The binder covers a largely hydrophobic stretch of β-sheet and its flanking loops on the target, an Eco57I restriction-modification methylase domain-containing protein from Gluconobacter.

Target sequence: KLAERYDLVIGNPPFSNRTVRGTDELGRLGLSLHDYFIARSISRLRPGALAMFVTSRWTMDKSDAGARRTIFETADFVGGVRLPAGAMRDDAGTDVVVDVLVFRRRAPGEDAGDATWLDVAALADTDQGEGPLRINRYFAENGQQVLGRHDWTSGQFGPEYTCKANPL

Starting minibinder, 83 residues: DEFEKVMEKLLEVFKRALEASEEDREEAIKELRKKARKRRKKKKYKSYKDLGSLISYMFKVFAYYLKKNLGKDINLEFFPLDN

Computed backbone of the complex, before any changes:
Amino acid sequence: KLAERYDLVIGNPPFSNRTVRGTDELGRLGLSLHDYFIARSISRLRPGALAMFVTSRWTMDKSDAGARRTIFETADFVGGVRLPAGAMRDDAGTDVVVDVLVFRRRAPGEDAGDATWLDVAALADTDQGEGPLRINRYFAENGQQVLGRHDWTSGQFGPEYTCKANPL
Amino acid sequence: DEFEKVMEKLLEVFKRALEASEEDREEAIKELRKKARKRRKKKKYKSYKDLGSLISYMFKVFAYYLKKNLGKDINLEFFPLDN
Repeated sequence: KLAERYDLVIGNPPFSNRTVRGTDELGRLGLSLHDYFIARSISRLRPGALAMFVTSRWTMDKSDAGARRTIFETADFVGGVRLPAGAMRDDAGTDVVVDVLVFRRRAPGEDAGDATWLDVAALADTDQGEGPLRINRYFAENGQQVLGRHDWTSGQFGPEYTCKANPL
Repeated sequence: DEFEKVMEKLLEVFKRALEASEEDREEAIKELRKKARKRRKKKKYKSYKDLGSLISYMFKVFAYYLKKNLGKDINLEFFPLDN
């Protein structure tokens, strides 16, 4: 048991949408496995210290901000980088868009920082007849943090967002 | 090129994570860049599928650098084995 002792956490949680069911406070929130991993890892940091993760885009892009709000209770989002699909694969072997995310655990009494990363935004040129696709406002507004191009692809349930690689 | 762009963006992220003096930060980044380029010579990076390996490698090298050179207490969890 390693509460609040680390100067840095670096993690690459499994890319899984399975819901965590556990007996601890975080485990009772119904988070996906990778969101639970992120929140738990941050709880192990000393105040003021950083956590860095490679995770699926869904931490940032899920319309339901529950996981992001949970993390935001104790940590600020420092910044991130979005990678094009094909750099990594999920548990099912499917190419996925992944993000490198950096968080900072706040010190006791410190005010919360910028909250724009809690929101998702519509991507104008992505409407294929079912409304525009949505990604996290941070990546929608900060294209320089995206190492590729916002795009769409045919998904199992209609159009879905992707990030396409620039030509090599 | 795209390898260099990804490498440099990751180095920017790692630089933000360092609490060391400006001189130590620059030395750490220089060493990490050197190692990434050396790995490129050993492995051909032909497509974006190869970048997962680069990312995992750079995170691993960064964590080891911090433990060895700066005495940081680091929790390093679950990285791909392709190094």

The binder lays its first and third helices on this surface and pairs a short strand with a target strand. All structures and outcomes here are computed, and only experiments could confirm them. Each round makes substitutions in the binder that is the running best.

Problem: What happens when loop residue Ser47, which grazes target Leu168, changes to Trp?

Solution: The substitution is predicted to be neutral and is not kept. Trp47 finds no lasting partner, so its bulk probably adds little.

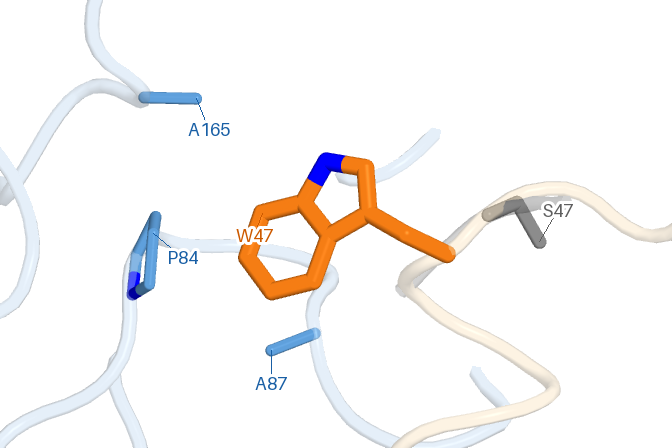
Ser47 to Trp near target Pro84, Ala87 and Ala165, with the old side chain gray, the new orange and target residues blue. In every panel, a dashed line is a polar contact in that particular model; the text follows the consensus of the predictions, so the two can differ.

Problem: Lys46 grazes target Leu168, Lys49 makes a backbone hydrogen bond to target Gly86 near the like-charged Arg89, and Pro80 rests on target Asn12. What of Lys46 to Gln, Lys49 to Tyr and Pro80 to Tyr?

Solution: The variant ranks far worse and is dropped. It cannot be placed reliably on the target, so contacts offer no explanation.

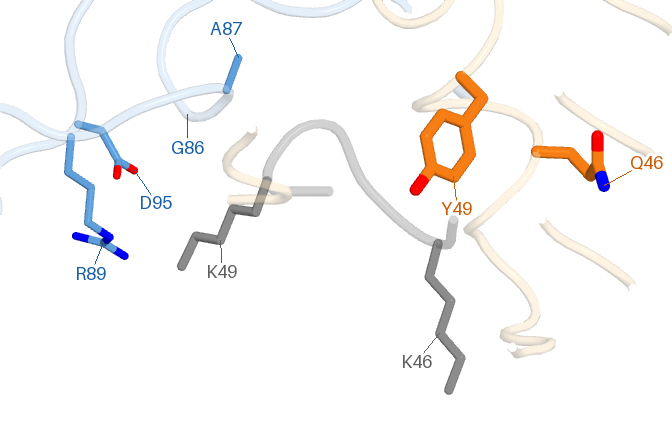
Lys49 to Tyr and Lys46 to Gln, overlaid on the earlier pose near target Gly86 and Arg89.

Problem: Tyr48, in the third helix, lies against target Pro84, Ala165 and Leu168. How does Tyr48 to Arg fare?

Solution: It ranks about level, and Tyr stays. Arg48 retains only target Ala165, suggesting that the ring's other contacts are dispensable at this stage.

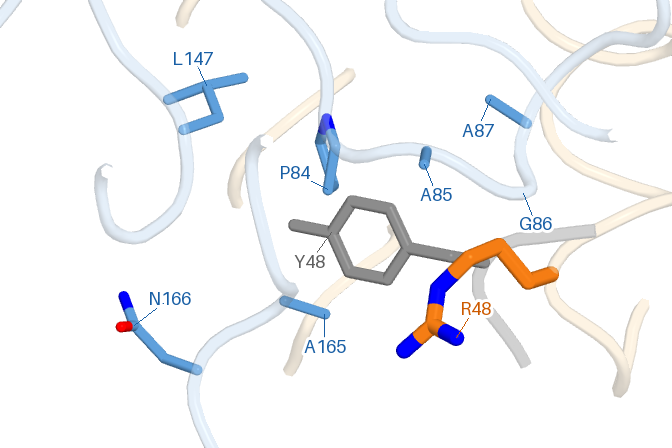
Tyr48 to Arg beside target Pro84 and Ala165.

Problem: Ser47 brushes target Leu168, and Ala63, in the third helix, brushes target Ile10. What follows from Ser47 to Gln with Ala63 to Asp?

Solution: The pair underperforms in silico and is discarded. No dependable pose emerges. Burying a charge beside hydrophobic side chains may be costly, but Asp63 is not tested alone.

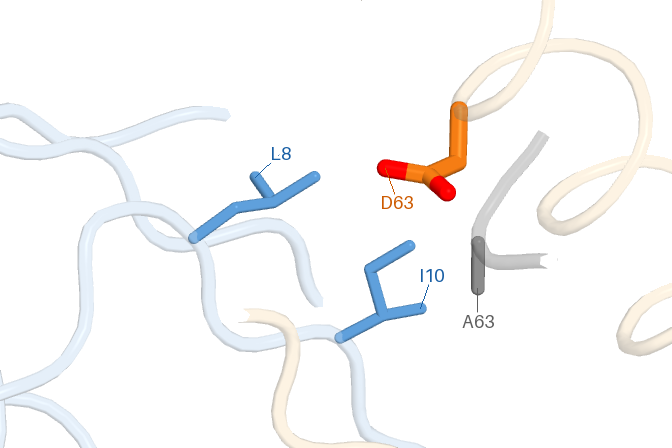
Ala63 to Asp beside target Leu8 and Ile10.

Problem: Loop residue Asp73 hydrogen-bonds through its backbone to target Asp7 and Leu8, while strand residue Phe78 grazes target Asn12. What do Asp73 to Ser and Phe78 to Tyr bring?

Solution: The ranking hardly moves, and neither is kept. Ser73 meets target Tyr6 and still bonds to Asp7, while Tyr78 leans on target Asn12. Backbone pairing plausibly tolerates different side chains.

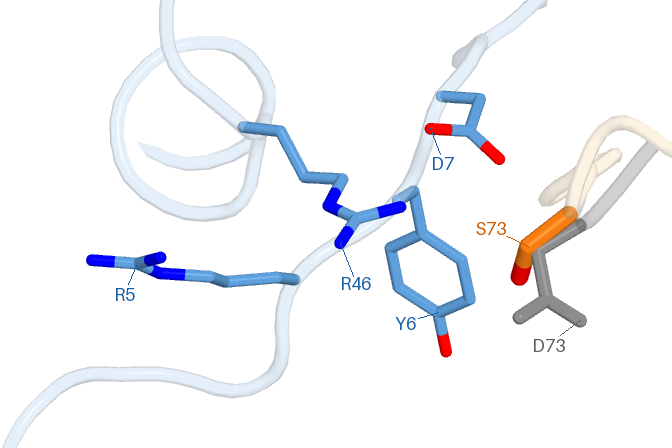
Asp73 to Ser near target Tyr6 and Asp7.

Problem: Lys9, in the first helix, touches target Val81 and Leu147 and hydrogen-bonds to Gln145. What does Lys9 to Ala do?

Solution: This design is predicted to bind more tightly and becomes the running best. Ala9 makes a backbone hydrogen bond with target Gln145, binder Glu2 bonds to target Asn166, and binder Val13 reaches target Gly79. A small, helix-favoring residue may let the helix settle better.

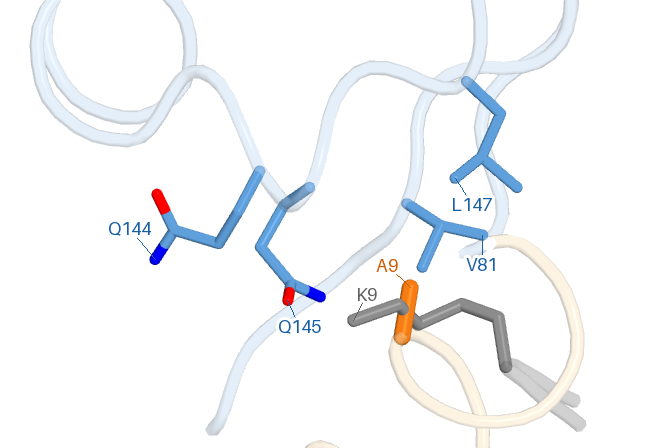
Lys9 to Ala among target Val81, Gln145 and Leu147.

Problem: Strand residue Phe79 now covers target Asn12, Pro13 and Pro14, and Asp82 skims target Met88. How about Phe79 to Val with Asp82 to Glu?

Solution: The predicted effect is neutral, so the running best stands. Val79 only grazes target Asn12 and Glu82 has no stable partner, hinting that the ring contributes little.

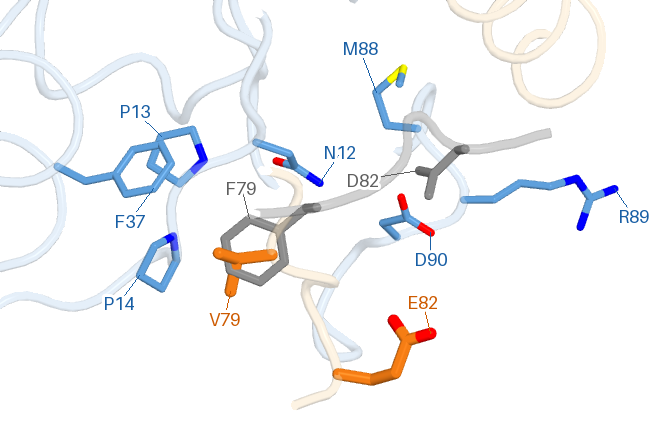
Phe79 to Val and Asp82 to Glu with target Asn12, Pro14 and Met88.

Problem: Val6, in the first helix, contacts target Leu147, Lys49 now skims target Gly86 and Ala87, and Phe79 covers target Asn12 through Pro14. What comes of Val6 to Phe, Lys49 to Ser and Phe79 to Glu?

Solution: Together they rank better, and all carry forward. Phe6 spans target Val81, Leu83 and Leu147, whereas Ser49 and Glu79 make only glancing contacts. Filling that hydrophobic patch is a plausible cause, though no substitution is isolated.

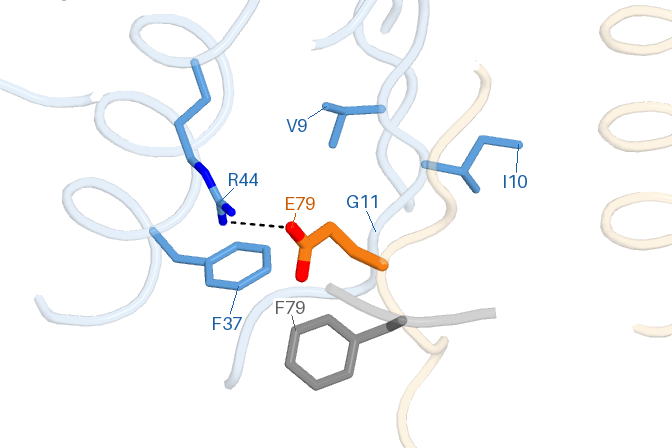
Phe79 to Glu near target Ile10, Gly11 and Phe37.

Problem: Leu10 lightly touches target Val81 and Val100, as Glu79 does target Ile10, Gly11 and Phe37. Where do Leu10 to Val and Glu79 to Arg lead?

Solution: Predicted binding is weaker, and both are dropped. Their contacts stay light, but the binder shifts and its Phe6 loses target Val81. Either the shorter side chain or the reversed charge could be responsible.

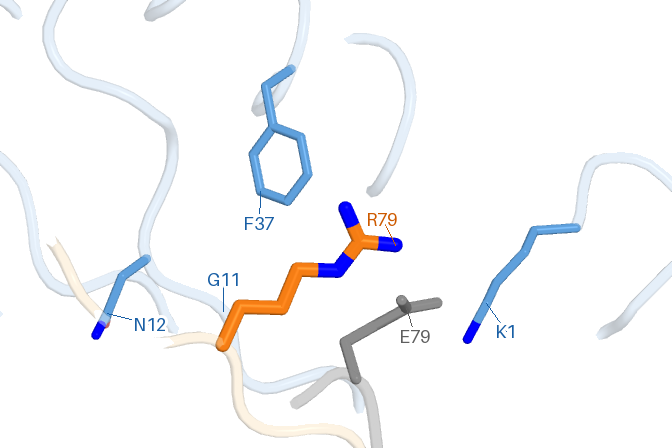
Glu79 to Arg near target Gly11, Asn12 and Phe37.

Problem: Val13, in the first helix, sits on target Gly79, Gly80 and Val102, while Ser47 and Pro80 graze target Leu168 and Asn12, respectively. What of Val13 to His, Ser47 to Met and Pro80 to Tyr?

Solution: The set is predicted to be strongly deleterious and is rejected. No trustworthy pose results. Histidine may be too large to lie against the target's glycines, though the other substitutions could contribute.

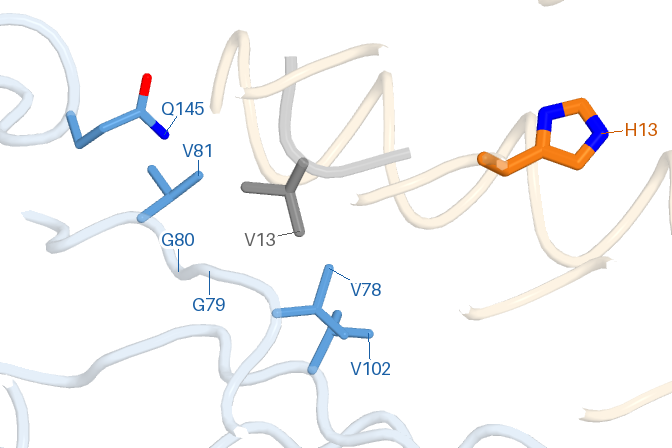
Val13 to His, overlaid on the earlier pose by target Gly79, Gly80 and Val102.

Problem: Glu2 contacts target Leu147, Asn166 and Leu168, Val13 occupies the same glycine patch, and Leu18 brushes target Arg104. How do Glu2 to Ile, Val13 to Thr and Leu18 to Ser fare?

Solution: They rank far worse and are set aside. Ile2 merely grazes target Leu147, Ser18 loses steady contact, and Thr13 meets target Val78, Gly79 and Val102. Looser contacts at both helix ends, or a hydroxyl in a nonpolar site, may explain it.

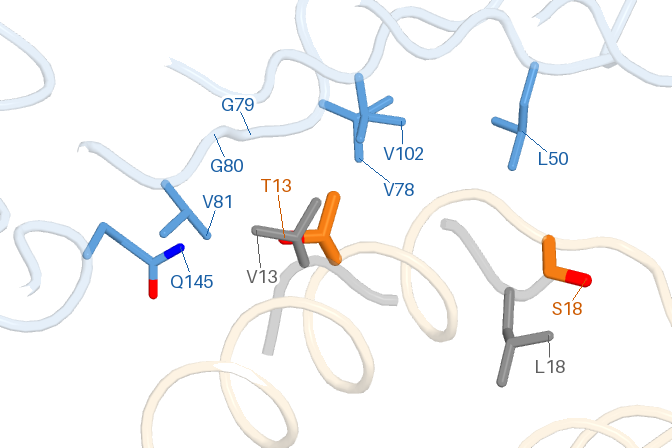
Val13 to Thr and Leu18 to Ser with target Val78, Gly79 and Val102.

Problem: Arg16, in the first helix, lies on target Val78 and hydrogen-bonds to its backbone, while Phe78 contacts target Ile10. What happens with Arg16 to Trp and Phe78 to Leu?

Solution: In silico the pair underperforms badly, and it is dropped. Leu78 keeps target Ile10, but Trp16 has no steady partner and the binder moves. Losing arginine's hydrogen bond may unseat the helix.

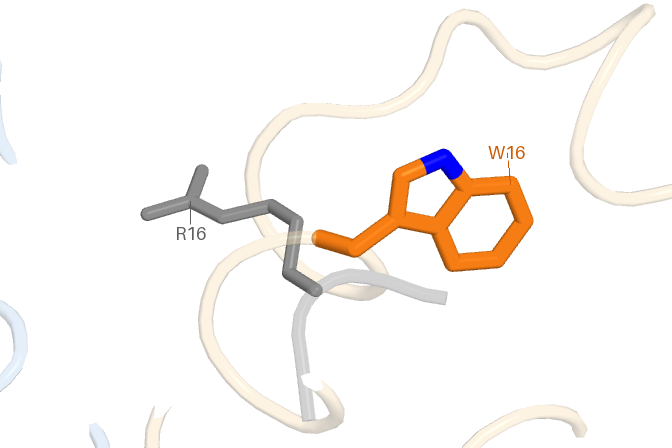
Arg16 to Trp, with the old binder laid onto the new pose.

Problem: Val13 rests on the target's glycine patch, Leu76 contacts target Leu8, and Asp82 skims target Asn12. What about Val13 to Asn, Leu76 to Val and Asp82 to Asn?

Solution: This variant ranks far below the running best, which stays. Without a reliable pose, one can only suspect that a polar amide suits the nonpolar site of binder position 13 poorly.

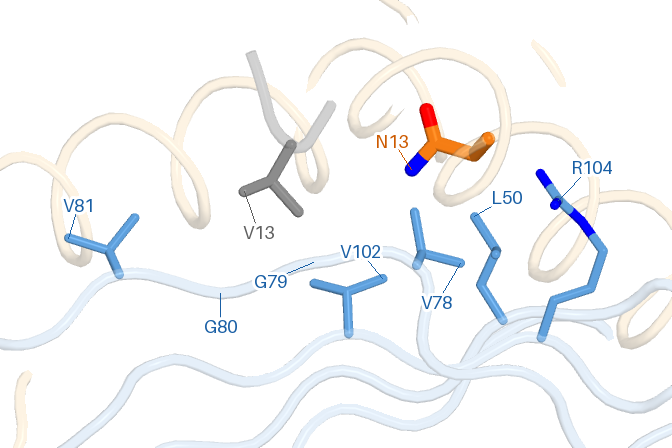
Val13 to Asn, overlaid on the earlier pose by target Gly79, Gly80 and Val102.

Problem: Strand residue Leu76 touches target Leu8, and loop residue Leu81 touches target Asn12. What results from Leu76 to Val with Leu81 to Phe?

Solution: The pair is predicted to be beneficial and is adopted. Val76 keeps target Leu8, while Phe81 reaches target Pro14 and Phe37. Valine's preference for strands and the new aromatic packing may both help. Val76 alone is thus unlikely to explain the previous round.

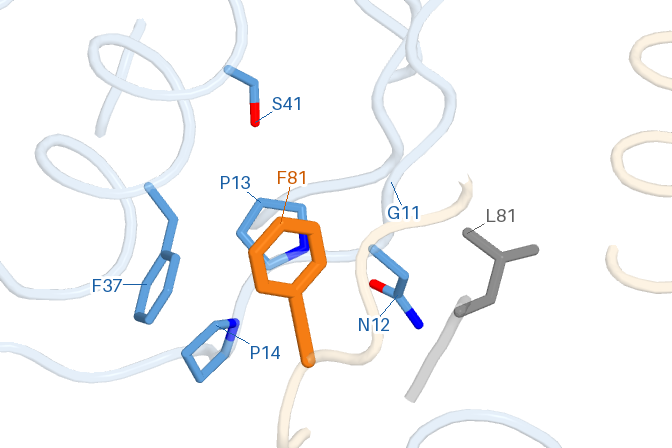
Leu81 to Phe near target Asn12, Pro14 and Phe37.

Problem: Gly52, in the third helix, grazes target Met88. Glu77 pairs with the target strand, hydrogen-bonds to its Tyr6 and forms a salt bridge with target Arg44. What do Gly52 to Leu and Glu77 to Lys do?

Solution: The variant outperforms the running best in silico and replaces it. Leu52 presses against target Met88. Lys77 loses the salt bridge and the Tyr6 hydrogen bond but keeps backbone pairing with target Leu8 and Ile10. Added hydrophobic contact and a steadier helix may outweigh those losses.

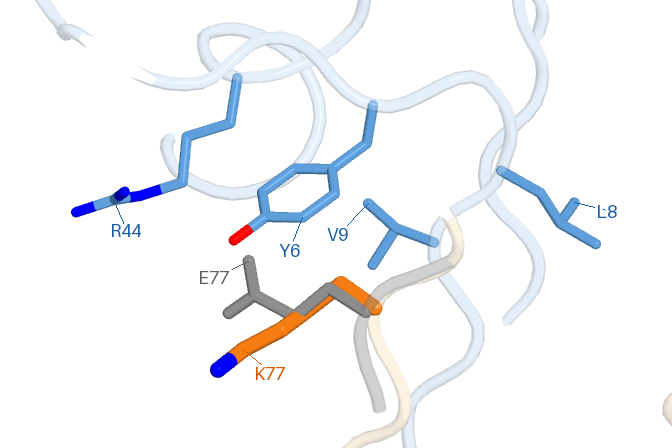
Glu77 to Lys with target Tyr6, Leu8 and Arg44.

Problem: Arg37, in the second helix, has no steady target contact, and Ala63 brushes target Leu8. How do Arg37 to Lys and Ala63 to Val fare?

Solution: The design is predicted to bind more weakly and is not kept. Val63 meets target Leu8, but binder Phe59 loses target Val54 and Val100, and binder Phe14 loses target Met52. The branched side chain may disturb neighboring packing.

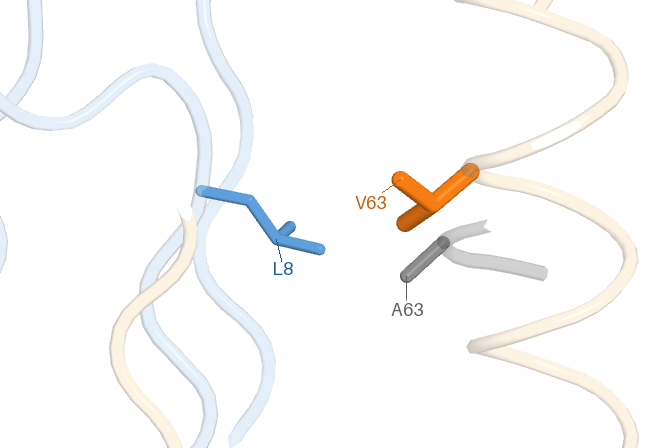
Ala63 to Val beside target Leu8.

The best design overall comes from round fifteen and ranks far better than the start, with a confidently predicted interface. It carries Phe6, Ala9, Ser49, Leu52, Val76, Lys77, Glu79 and Phe81.

Final sequence: DEFEKFMEALLEVFKRALEASEEDREEAIKELRKKARKRRKKKKYKSYSDLLSLISYMFKVFAYYLKKNLGKDINVKFEPFDN

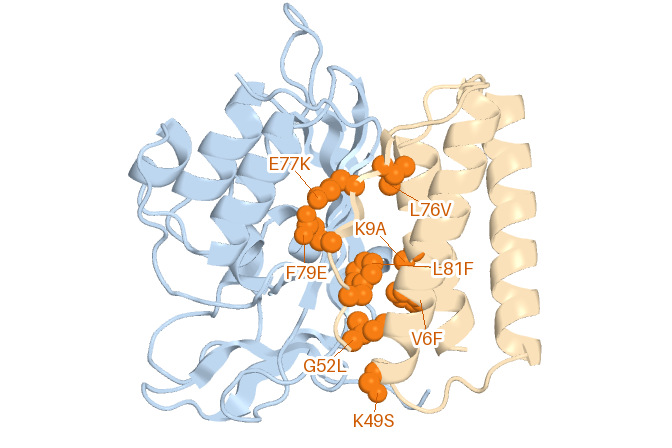
The final complex, target pale blue and binder pale orange, with side chains that differ from the start as orange spheres.

The predictions favor hydrophobic side chains sized to the target's sheet. In the binder's first helix, that means aromatic Phe6, small Ala9 and compact, nonpolar Val13, flanked by hydrogen bonds from Glu2 and Arg16. In its third helix, Leu52 covers target Met88, while Phe59 and Phe62 share target Met52. Binder residues 75 to 79 pair through the backbone with the target strand, allowing varied side chains, and aromatic Phe81 ends up against target Gly11, Asn12 and Val54.

The predictions disfavor polar or larger residues at binder position 13, Asp or Val at 63, Tyr at 80, and removing the first helix's flanking hydrogen bonds. Each of these cautions rests on combined substitutions and remains an inference.